# Recognizing the loops and helix of an acylphosphatase

A site that mixes exposed backbone with nonpolar side chains poses two chemical problems. Its peptide groups need hydrogen-bond partners if they lose their water, while its hydrocarbon surfaces need a close fit in shape. An antibody Fv faced such a site, formed mainly by loops and an adjoining helix, on an acylphosphatase from Lactobacillaceae. All structures and binding outcomes described here were computed rather than measured.

Target sequence: MITNEIIVHGLVQGVGFRFMTKLVADQLHVFGTVENLANGDVRIVAQADSETMTHFLTKIKASPSPSGHVETMQVRELTDVQPLHSFRVTG

Starting Fv: VH: EVKLEESGGGLVQPGGSMKLSCVASGFDFSKYFMNWVRQSPEKGLEWVAEIRTKLQNYGTHYAESVKGRFTISRDDSKSSVYLQMNNLRPEDTGIYYCTRQEDDLLLYWGQGTLVTVSA VL: DIVLTQSPASLAVSLGQRATISCRASESVEFGGFNLLNWFQQKPGQPPKLLIYSAKYLLSGVPARFSGSGSGTDFSLNIHPMEEDDIAMYFCQQVLKFPPTFGGGTKLEIK

Modelled complex:
Amino acid sequence: MITNEIIVHGLVQGVGFRFMTKLVADQLHVFGTVENLANGDVRIVAQADSETMTHFLTKIKASPSPSGHVETMQVRELTDVQPLHSFRVTG
Amino acid sequence: EVKLEESGGGLVQPGGSMKLSCVASGFDFSKYFMNWVRQSPEKGLEWVAEIRTKLQNYGTHYAESVKGRFTISRDDSKSSVYLQMNNLRPEDTGIYYCTRQEDDLLLYWGQGTLVTVSA
Amino acid sequence: DIVLTQSPASLAVSLGQRATISCRASESVEFGGFNLLNWFQQKPGQPPKLLIYSAKYLLSGVPARFSGSGSGTDFSLNIHPMEEDDIAMYFCQQVLKFPPTFGGGTKLEIK
Repeated sequence: MITNEIIVHGLVQGVGFRFMTKLVADQLHVFGTVENLANGDVRIVAQADSETMTHFLTKIKASPSPSGHVETMQVRELTDVQPLHSFRVTG
Repeated sequence: EVKLEESGGGLVQPGGSMKLSCVASGFDFSKYFMNWVRQSPEKGLEWVAEIRTKLQNYGTHYAESVKGRFTISRDDSKSSVYLQMNNLRPEDTGIYYCTRQEDDLLLYWGQGTLVTVSA
Repeated sequence: DIVLTQSPASLAVSLGQRATISCRASESVEFGGFNLLNWFQQKPGQPPKLLIYSAKYLLSGVPARFSGSGSGTDFSLNIHPMEEDDIAMYFCQQVLKFPPTFGGGTKLEIK
């Protein structure tokens, strides 16, 4: 199980990005959170096995919403994260 | 409570102009895309225009049927969105709703304001 | 533009029975394994109210007697059991391609 923080930059707020991210996460059984940041970016915390994480990141990079566009995506592994059991939109 | 209240509708002759207003309350207006949707017996529900937030440079989009004639704008300090309608046609007749967009979902709608374009 | 065709235009259903409303899209509304088709209810004198998003997901607070199904171009809204509170107009909407478009509506009545 890997836990990553993903900072997504682009046309990603107000375009259904968080909503579709949750749907993709639930479909793939990825646990975590997604929230809008004040600077216009979206922050995702995702927990999954390595193979599932790769698939999830590919879906996010391509934008889960047809109205969205991902310019950059910064991925950082988090440590000391407890096991998660759901995916939620938090902000 | 989220509230949206439209105003400014009425009777206008073809070729005339009218400006609709929508005042929002109960939420942080500046963080949401806003839309106008109209409804008529002949054409049903039609999306008209969208205005985005400051973070998206107040970007605007229009239905092809109104492009060049209608202008959507917002004033975040007044929690208000506007629709300037010029060169009005009989087919613009309908109830105009102000809506708050939530992740491509139109969850909150005002009561609507009636626009009648008739000679 | 994606054209949504609803059928029937009007439907009368006895209390407790099943109401089925169809929506057909002129092209697929599928994106990333999800169907970007919504259902709205509009009661007389009121604005439309969202019931179902992405073809089958009920908005919070919507009664479980409502359900959505379908994929690609063919979709259905089901109400079972039919109740008096469900008398309304129902509209489908696609949000896959700009501009977002609505179906022509279906009037649902008690038989």

Binder residues carry the prefix H: or L: for the heavy or light chain, and target residues carry none. Numbering runs sequentially along each chain instead of following an antibody scheme. Each trial edited the current lead, initially the starting Fv.

## Trial 1: H:R52K/H:L55A

After H:R52K/H:L55A in CDR-H2, the binder was predicted to hold the target more loosely than the current lead did. H:Arg52 had grazed Leu11, and H:Leu55 had lain at the edge of Gln13 and Ala38 to Gly40. The variant could not be placed reliably, and those slight contacts did not explain the loss.

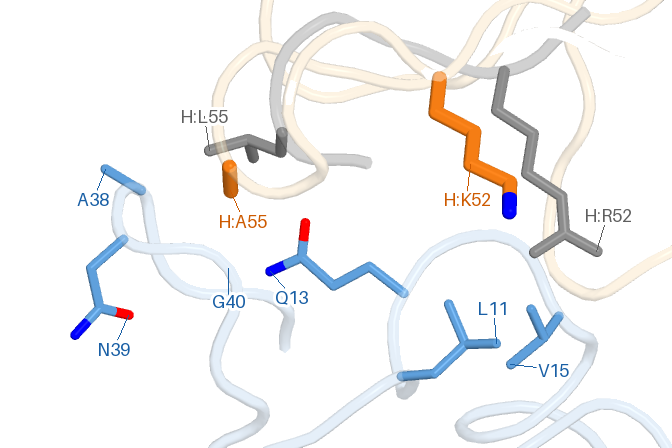
H:R52K/H:L55A is shown with old side chains gray, new ones orange, and target residues, including Leu11, Gln13 and Asn39, blue. Only one of the repeated predictions is pictured each time, with dashes for its possible hydrogen bonds; a bond that most other predictions lack is treated as absent in the text.

## Trial 2: H:F33T/H:L105V/L:G33Q

Predicted binding with H:F33T/H:L105V/L:G33Q worsened sharply. In CDR-H1, H:Phe33 had rested against Gly14, while H:Leu105 and L:Gly33 had only brushed Phe19 and Gln27, respectively. Glycine lets a flat ring approach the backbone, and threonine may have been too small to substitute. With no dependable structure, however, the three edits could not be separated.

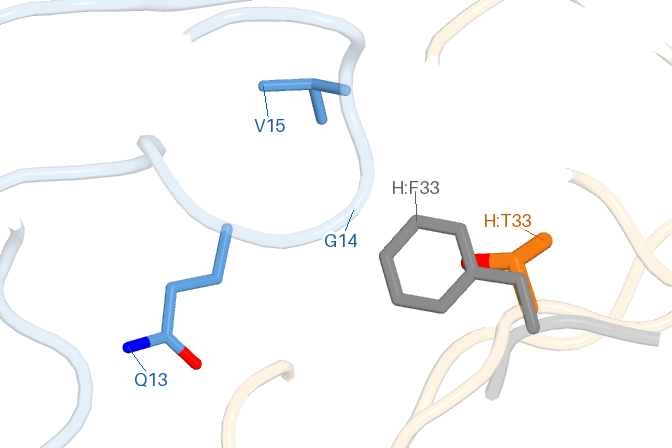
H:F33T is overlaid on the earlier design's pose beside Gln13, Gly14 and Val15.

## Trial 3: H:D104W/L:F34I

Put simply, H:D104W/L:F34I made the modelled binder stick far less tightly. H:Asp104 in CDR-H3 had fitted against Val15 and Gly16, and L:Phe34 in CDR-L1 had spanned Met20, Leu23, Val24 and Gln27 on the helix. The new arrangement was uncertain. Tryptophan may have crowded the loop, or branched isoleucine may have covered too little of the helix.

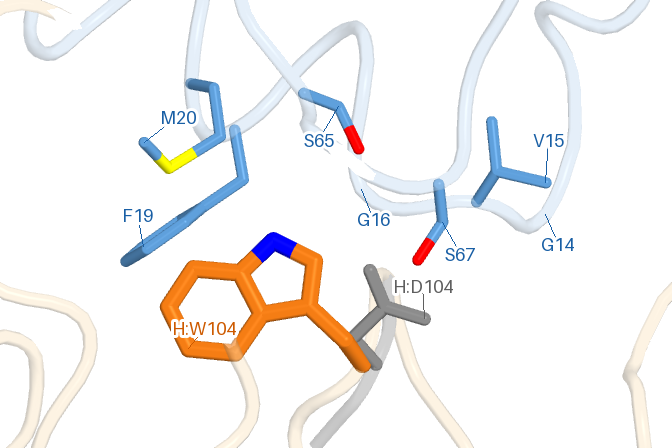
H:D104W is shown near Val15, Gly16, Phe19 and Met20.

## Trial 4: L:F34L/L:L36F

After L:F34L/L:L36F, the computed grip was much looser than the current lead's. These CDR-L1 edits moved the aromatic ring from the position spanning the helix to one that had touched Met20 and Pro66. No trustworthy pose emerged. Since the overall composition was unchanged, the placement of nonpolar bulk appeared to matter.

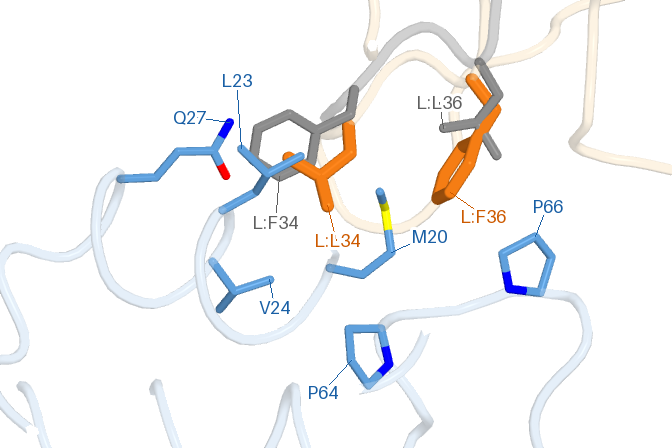
L:F34L/L:L36F is shown with Met20, Leu23, Val24 and Pro66.

## Trial 5: L:F34Y/L:S54M

Modelled binding with L:F34Y/L:S54M worsened. L:Ser54 in CDR-L2 had skimmed Phe19 and Leu23, beside the patch covered by L:Phe34. A tyrosine hydroxyl might have been costly to bury there, or methionine too long, but the variant's position was too uncertain to tell.

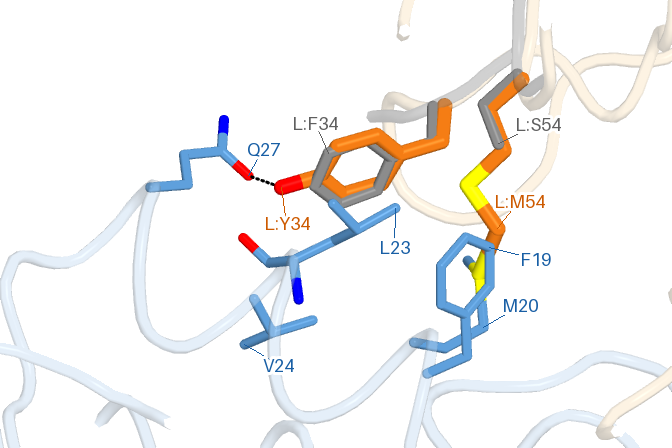
L:F34Y/L:S54M is shown along Phe19, Met20, Leu23, Val24 and Gln27.

## Trial 6: H:D103F/L:F34I

The pair H:D103F/L:F34I was predicted to make the binder stick far less tightly. H:Asp103 in CDR-H3 had formed a salt bridge with Arg18 while lying against Gly16 and Phe19. Phenylalanine could not supply that charge, and the ring over the helix was removed again. Either loss could have mattered, and no reliable complex was obtained.

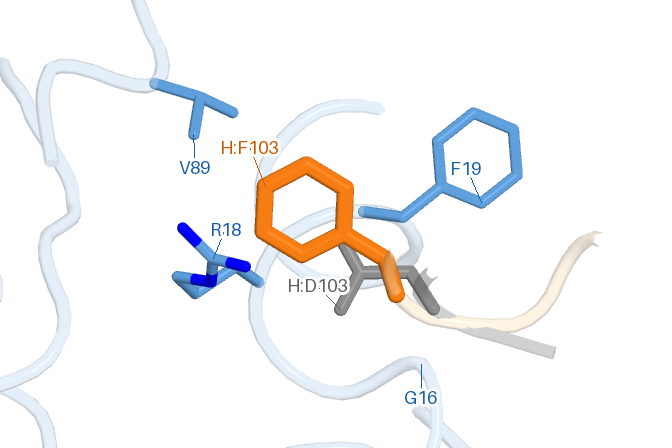
H:D103F is overlaid on the earlier design's pose near Gly16, Arg18 and Phe19.

## Trial 7: H:L55H/L:F34W

After H:L55H/L:F34W, the binder was expected to hold on much more loosely than the current lead. Its contacts could not be assigned with confidence. H:Leu55 had been peripheral, so suspicion fell more on the replacement of L:Phe34 against the helix. Tryptophan kept an aromatic surface there, but its larger ring system may have fitted poorly.

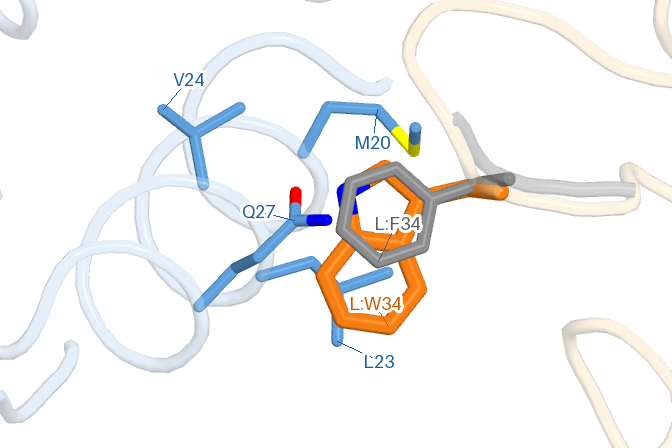
L:F34W is shown beside Met20, Leu23, Val24 and Gln27.

## Trial 8: H:D104I/L:S54T

Predicted binding with H:D104I/L:S54T improved, and this variant became the current lead. Whereas H:Asp104 had met Val15 and Gly16, H:Ile104 leaned against Phe19. L:Thr54 settled onto Leu23, which serine had scarcely reached. Removing a charge from nonpolar surroundings and adding a methyl group beside leucine were both plausible gains, though neither was tested alone.

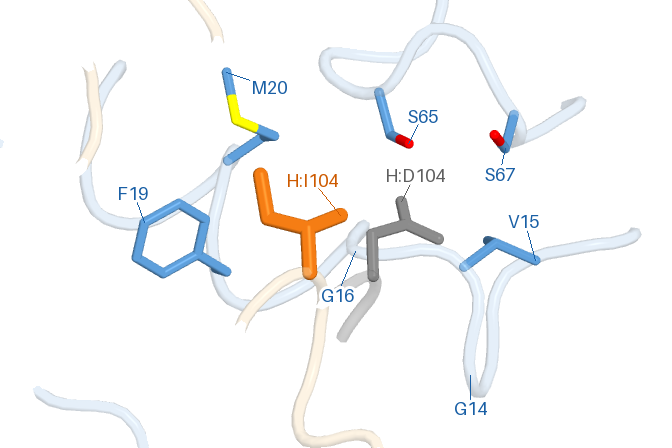
H:D104I is shown among Val15, Gly16, Phe19 and Met20.

## Trial 9: L:T54M/L:L96A

In the model, L:T54M/L:L96A made the binder stick less tightly. L:Met54 reached Phe19 and Met20 as well as Leu23, and H:Gln56 gained contact with Leu11. In CDR-L3, however, L:Ala96 largely withdrew from Pro66, which leucine had covered. That loss, or the cost of confining a flexible methionine, may have outweighed the added contacts.

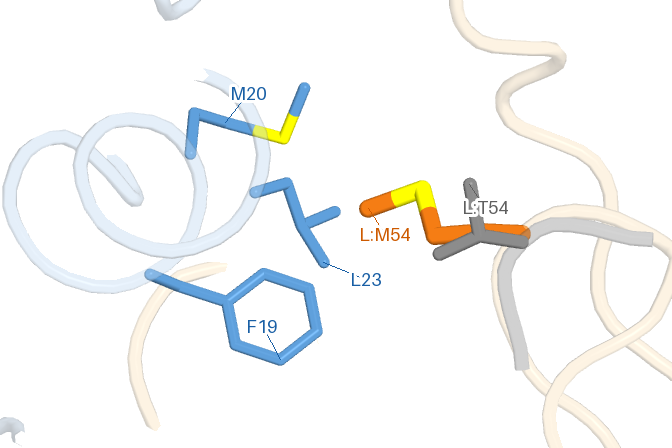
L:T54M is shown with Phe19, Met20 and Leu23.

## Trial 10: L:F31H/L:V95N

After L:F31H/L:V95N, the predicted hold was about as tight as that of the current lead, which was retained. L:Phe31 in CDR-L1 had lain across Pro64, Ser65 and Pro66. Histidine stayed against the latter two and hydrogen-bonded to the backbone of Ser63 and Pro64, perhaps an even trade of nonpolar for polar contact. Neither L:Val95 nor L:Asn95 steadily engaged the target.

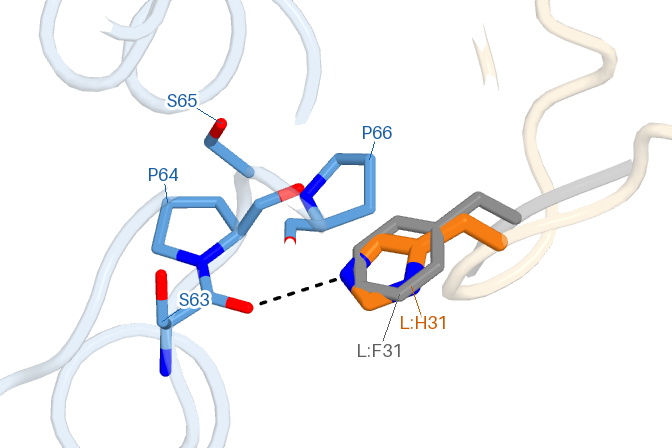
L:F31H is shown beside Ser63, Pro64, Ser65 and Pro66.

## Trial 11: L:F31W/L:L36F

Computed binding with L:F31W/L:L36F held steady, and the edits were not kept. L:Trp31 extended the loop contact to Ser63, while L:Phe36 met Met20 and Pro66 as leucine had. Elsewhere, L:Tyr57 gained contact with Leu23 and L:Phe34 lost Gln27. The tolerance of L:L36F here suggested that L:F34L had been the more damaging edit in trial 4.

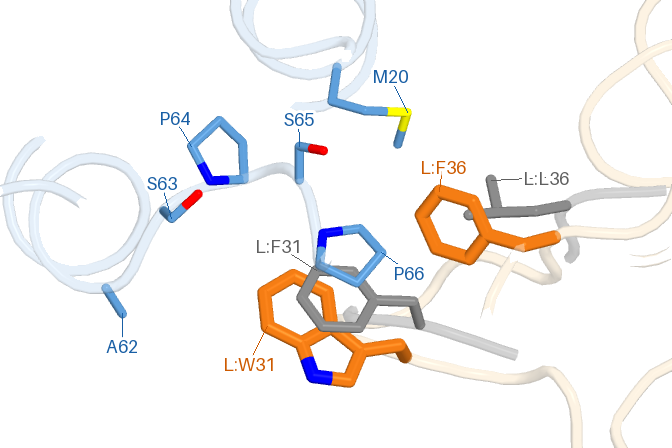
L:F31W/L:L36F is shown with Met20 and the stretch from Ala62 to Pro66.

## Trial 12: L:F34L/L:Y53M

Put simply, L:F34L/L:Y53M left the binder sticking far less tightly in the prediction. The framework residue L:Tyr53 had rested on Phe19, so together the edits stripped two rings from the helix. No credible pose remained. Aliphatic replacements apparently could not reproduce the broad contact of one or both rings.

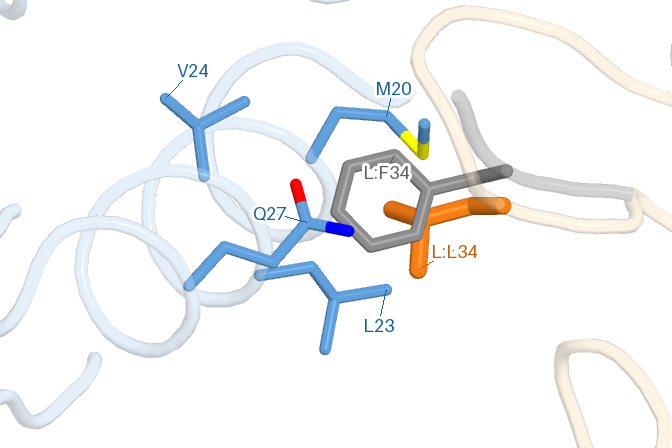
L:F34L is shown near Met20, Leu23, Val24 and Gln27.

## Trial 13: H:D103R/L:F31Q/L:L96V

After H:D103R/L:F31Q/L:L96V, the modelled hold was far looser than the current lead's. Arginine put a positive charge where H:Asp103 had paired with Arg18, making repulsion a reasonable suspect. The light-chain edits also reduced the nonpolar surface available to Pro64 and Pro66. The complex was too poorly defined to distinguish these effects.

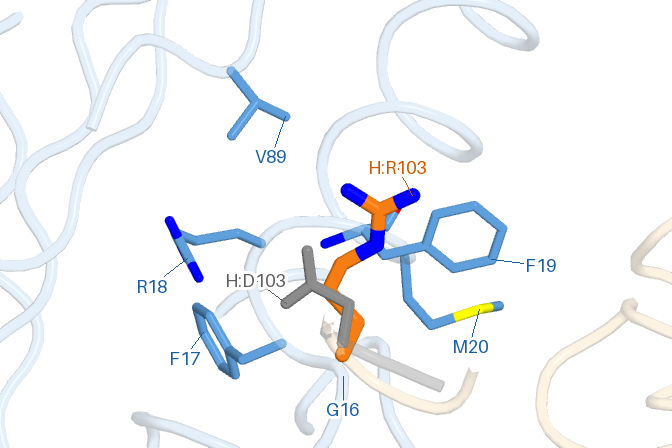
H:D103R is overlaid on the earlier design's pose beside Gly16, Phe17, Arg18 and Phe19.

## Trial 14: H:Q56Y/L:F31Y/L:L96K

Binding with H:Q56Y/L:F31Y/L:L96K was predicted to improve, and all three edits entered the current lead. In CDR-H2, H:Gln56 had hardly reached Leu11 and Gln13, whereas tyrosine lay against both and hydrogen-bonded to the Gln13 backbone. L:Tyr31 preserved the ring contact from Pro64 to Pro66 and added hydrogen bonds to the backbone of Ala62 and Ser63.

L:Lys96 kept only a glancing contact with Pro66. The tyrosines, each combining a broad ring with hydrogen bonding, therefore seemed the likelier contributors, although no edit was isolated.

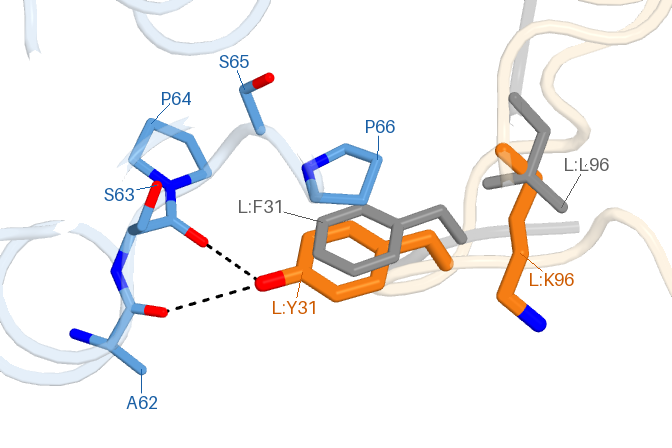
L:F31Y/L:L96K is shown along Ala62 to Pro66.

## Trial 15: L:Y31W/L:G33R

The pair L:Y31W/L:G33R made the modelled binder stick much less tightly. L:Trp31 hydrogen-bonded to the backbone of Ser63 and Pro64 but gave up tyrosine's bond to Ala62 and its close fit against Pro64. L:Arg33 pressed against Gln27, which glycine had only approached. Because tryptophan had been tolerated in trial 11, replacing the flexible glycine may have disturbed CDR-L1, though losing tyrosine could also have contributed.

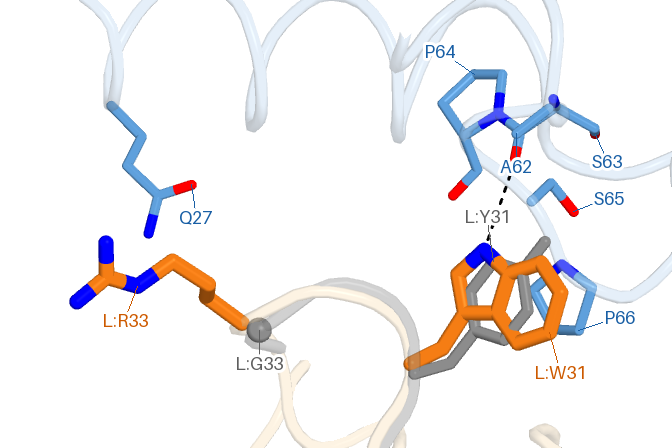
L:Y31W/L:G33R is shown with Gln27 and Ala62 to Pro66.

## Trial 16: H:K31Q/L:G32N

After H:K31Q/L:G32N, the binder was predicted to hold on more loosely than the current lead. Neither H:Lys31 nor H:Gln31 in CDR-H1 made a lasting contact. L:Gly32 had grazed Lys59, and asparagine also brushed Val24, Gln27, Ser63 and Pro64 without engaging any firmly. A polar side chain may have intruded there without finding a partner.

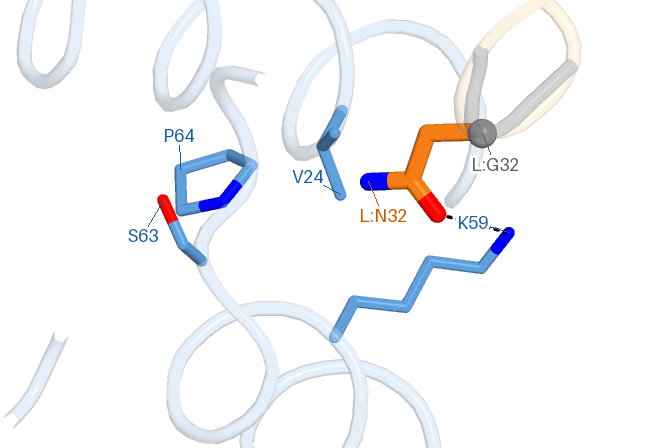
L:G32N is shown among Val24, Lys59, Ser63 and Pro64.

## Trial 17: H:K31Q/H:L55A

Computed binding with H:K31Q/H:L55A improved, and both edits were kept. H:Gln31 now rested on Ala38, whereas lysine had made no steady contact. H:Ala55 remained at the margin of Ala38 to Gly40 and no longer reached Gln13. Nearby, H:Phe33 gained contact with Gln13, and H:Tyr56 met Gly40 and hydrogen-bonded to its backbone. The salt bridge from H:Asp103 to Arg18 was lost, as was the bond from L:Tyr31 to Ala62.

The smaller alanine may have let neighbouring rings settle closer. Each edit had earlier belonged to a losing pair, so its value probably depended on the residues accompanying it.

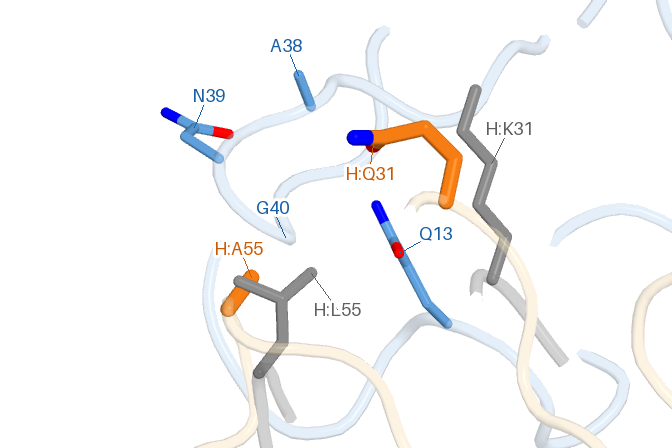
H:K31Q/H:L55A is shown beside Gln13, Ala38, Asn39 and Gly40.

## The resulting design

The best design came from trial 17 and was predicted to bind far better than the starting Fv, with moderate confidence in its modelled interface. It carried H:K31Q/H:L55A/H:Q56Y/H:D104I and L:F31Y/L:S54T/L:L96K.

Final Fv: VH: EVKLEESGGGLVQPGGSMKLSCVASGFDFSQYFMNWVRQSPEKGLEWVAEIRTKAYNYGTHYAESVKGRFTISRDDSKSSVYLQMNNLRPEDTGIYYCTRQEDILLLYWGQGTLVTVSA VL: DIVLTQSPASLAVSLGQRATISCRASESVEYGGFNLLNWFQQKPGQPPKLLIYTAKYLLSGVPARFSGSGSGTDFSLNIHPMEEDDIAMYFCQQVKKFPPTFGGGTKLEIK

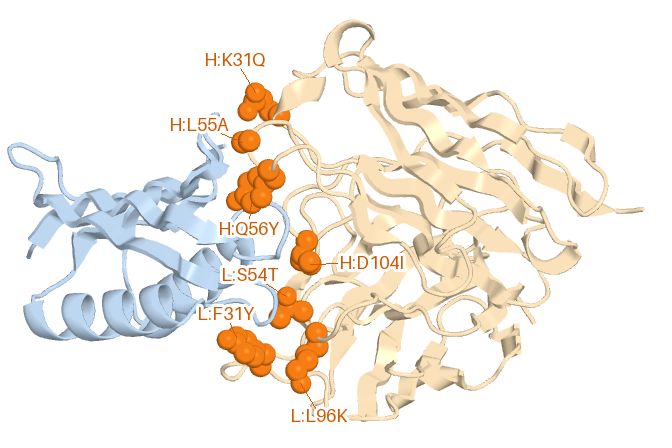
The whole final complex is shown with the target pale blue, the binder pale orange, and side chains that differ from the start as orange spheres.

## What this target wants from a binder

Along the helix, the predictions favored closely fitted nonpolar surfaces. L:Phe34 spanned Met20, Leu23, Val24 and Gln27, supported by L:Leu36 on Met20, L:Tyr53 and H:Leu105 on Phe19, and L:Thr54 and L:Tyr57 on Leu23.

At the loop leading into that helix, they favored polar partners flanked by hydrophobic ones. In the final model, H:Asp103 hydrogen-bonded to the backbone from Val15 through Phe19, a role well suited to a carboxylate. H:Glu102 paired with Arg18, and H:Gln101 bonded to the Gly14 backbone. Alongside them, H:Phe33 covered Gln13 and Gly14, and H:Ile104 now lay against Val15 and Gly16.

On the flanks, they favored tyrosines that could both cover a surface and bond to backbone: H:Tyr56 around Gly10 to Gln13 and Gly40, and L:Tyr31 along Ser63 to Pro66.

The predictions argued against replacing L:Phe34, even with another aromatic residue, and against losing the acid at H:Asp103 or the ring at H:Phe33. They also disfavored methionine in place of L:Thr54 and larger residues at L:Gly32 or L:Gly33. Each of these cautions was inferred from edits made in combination.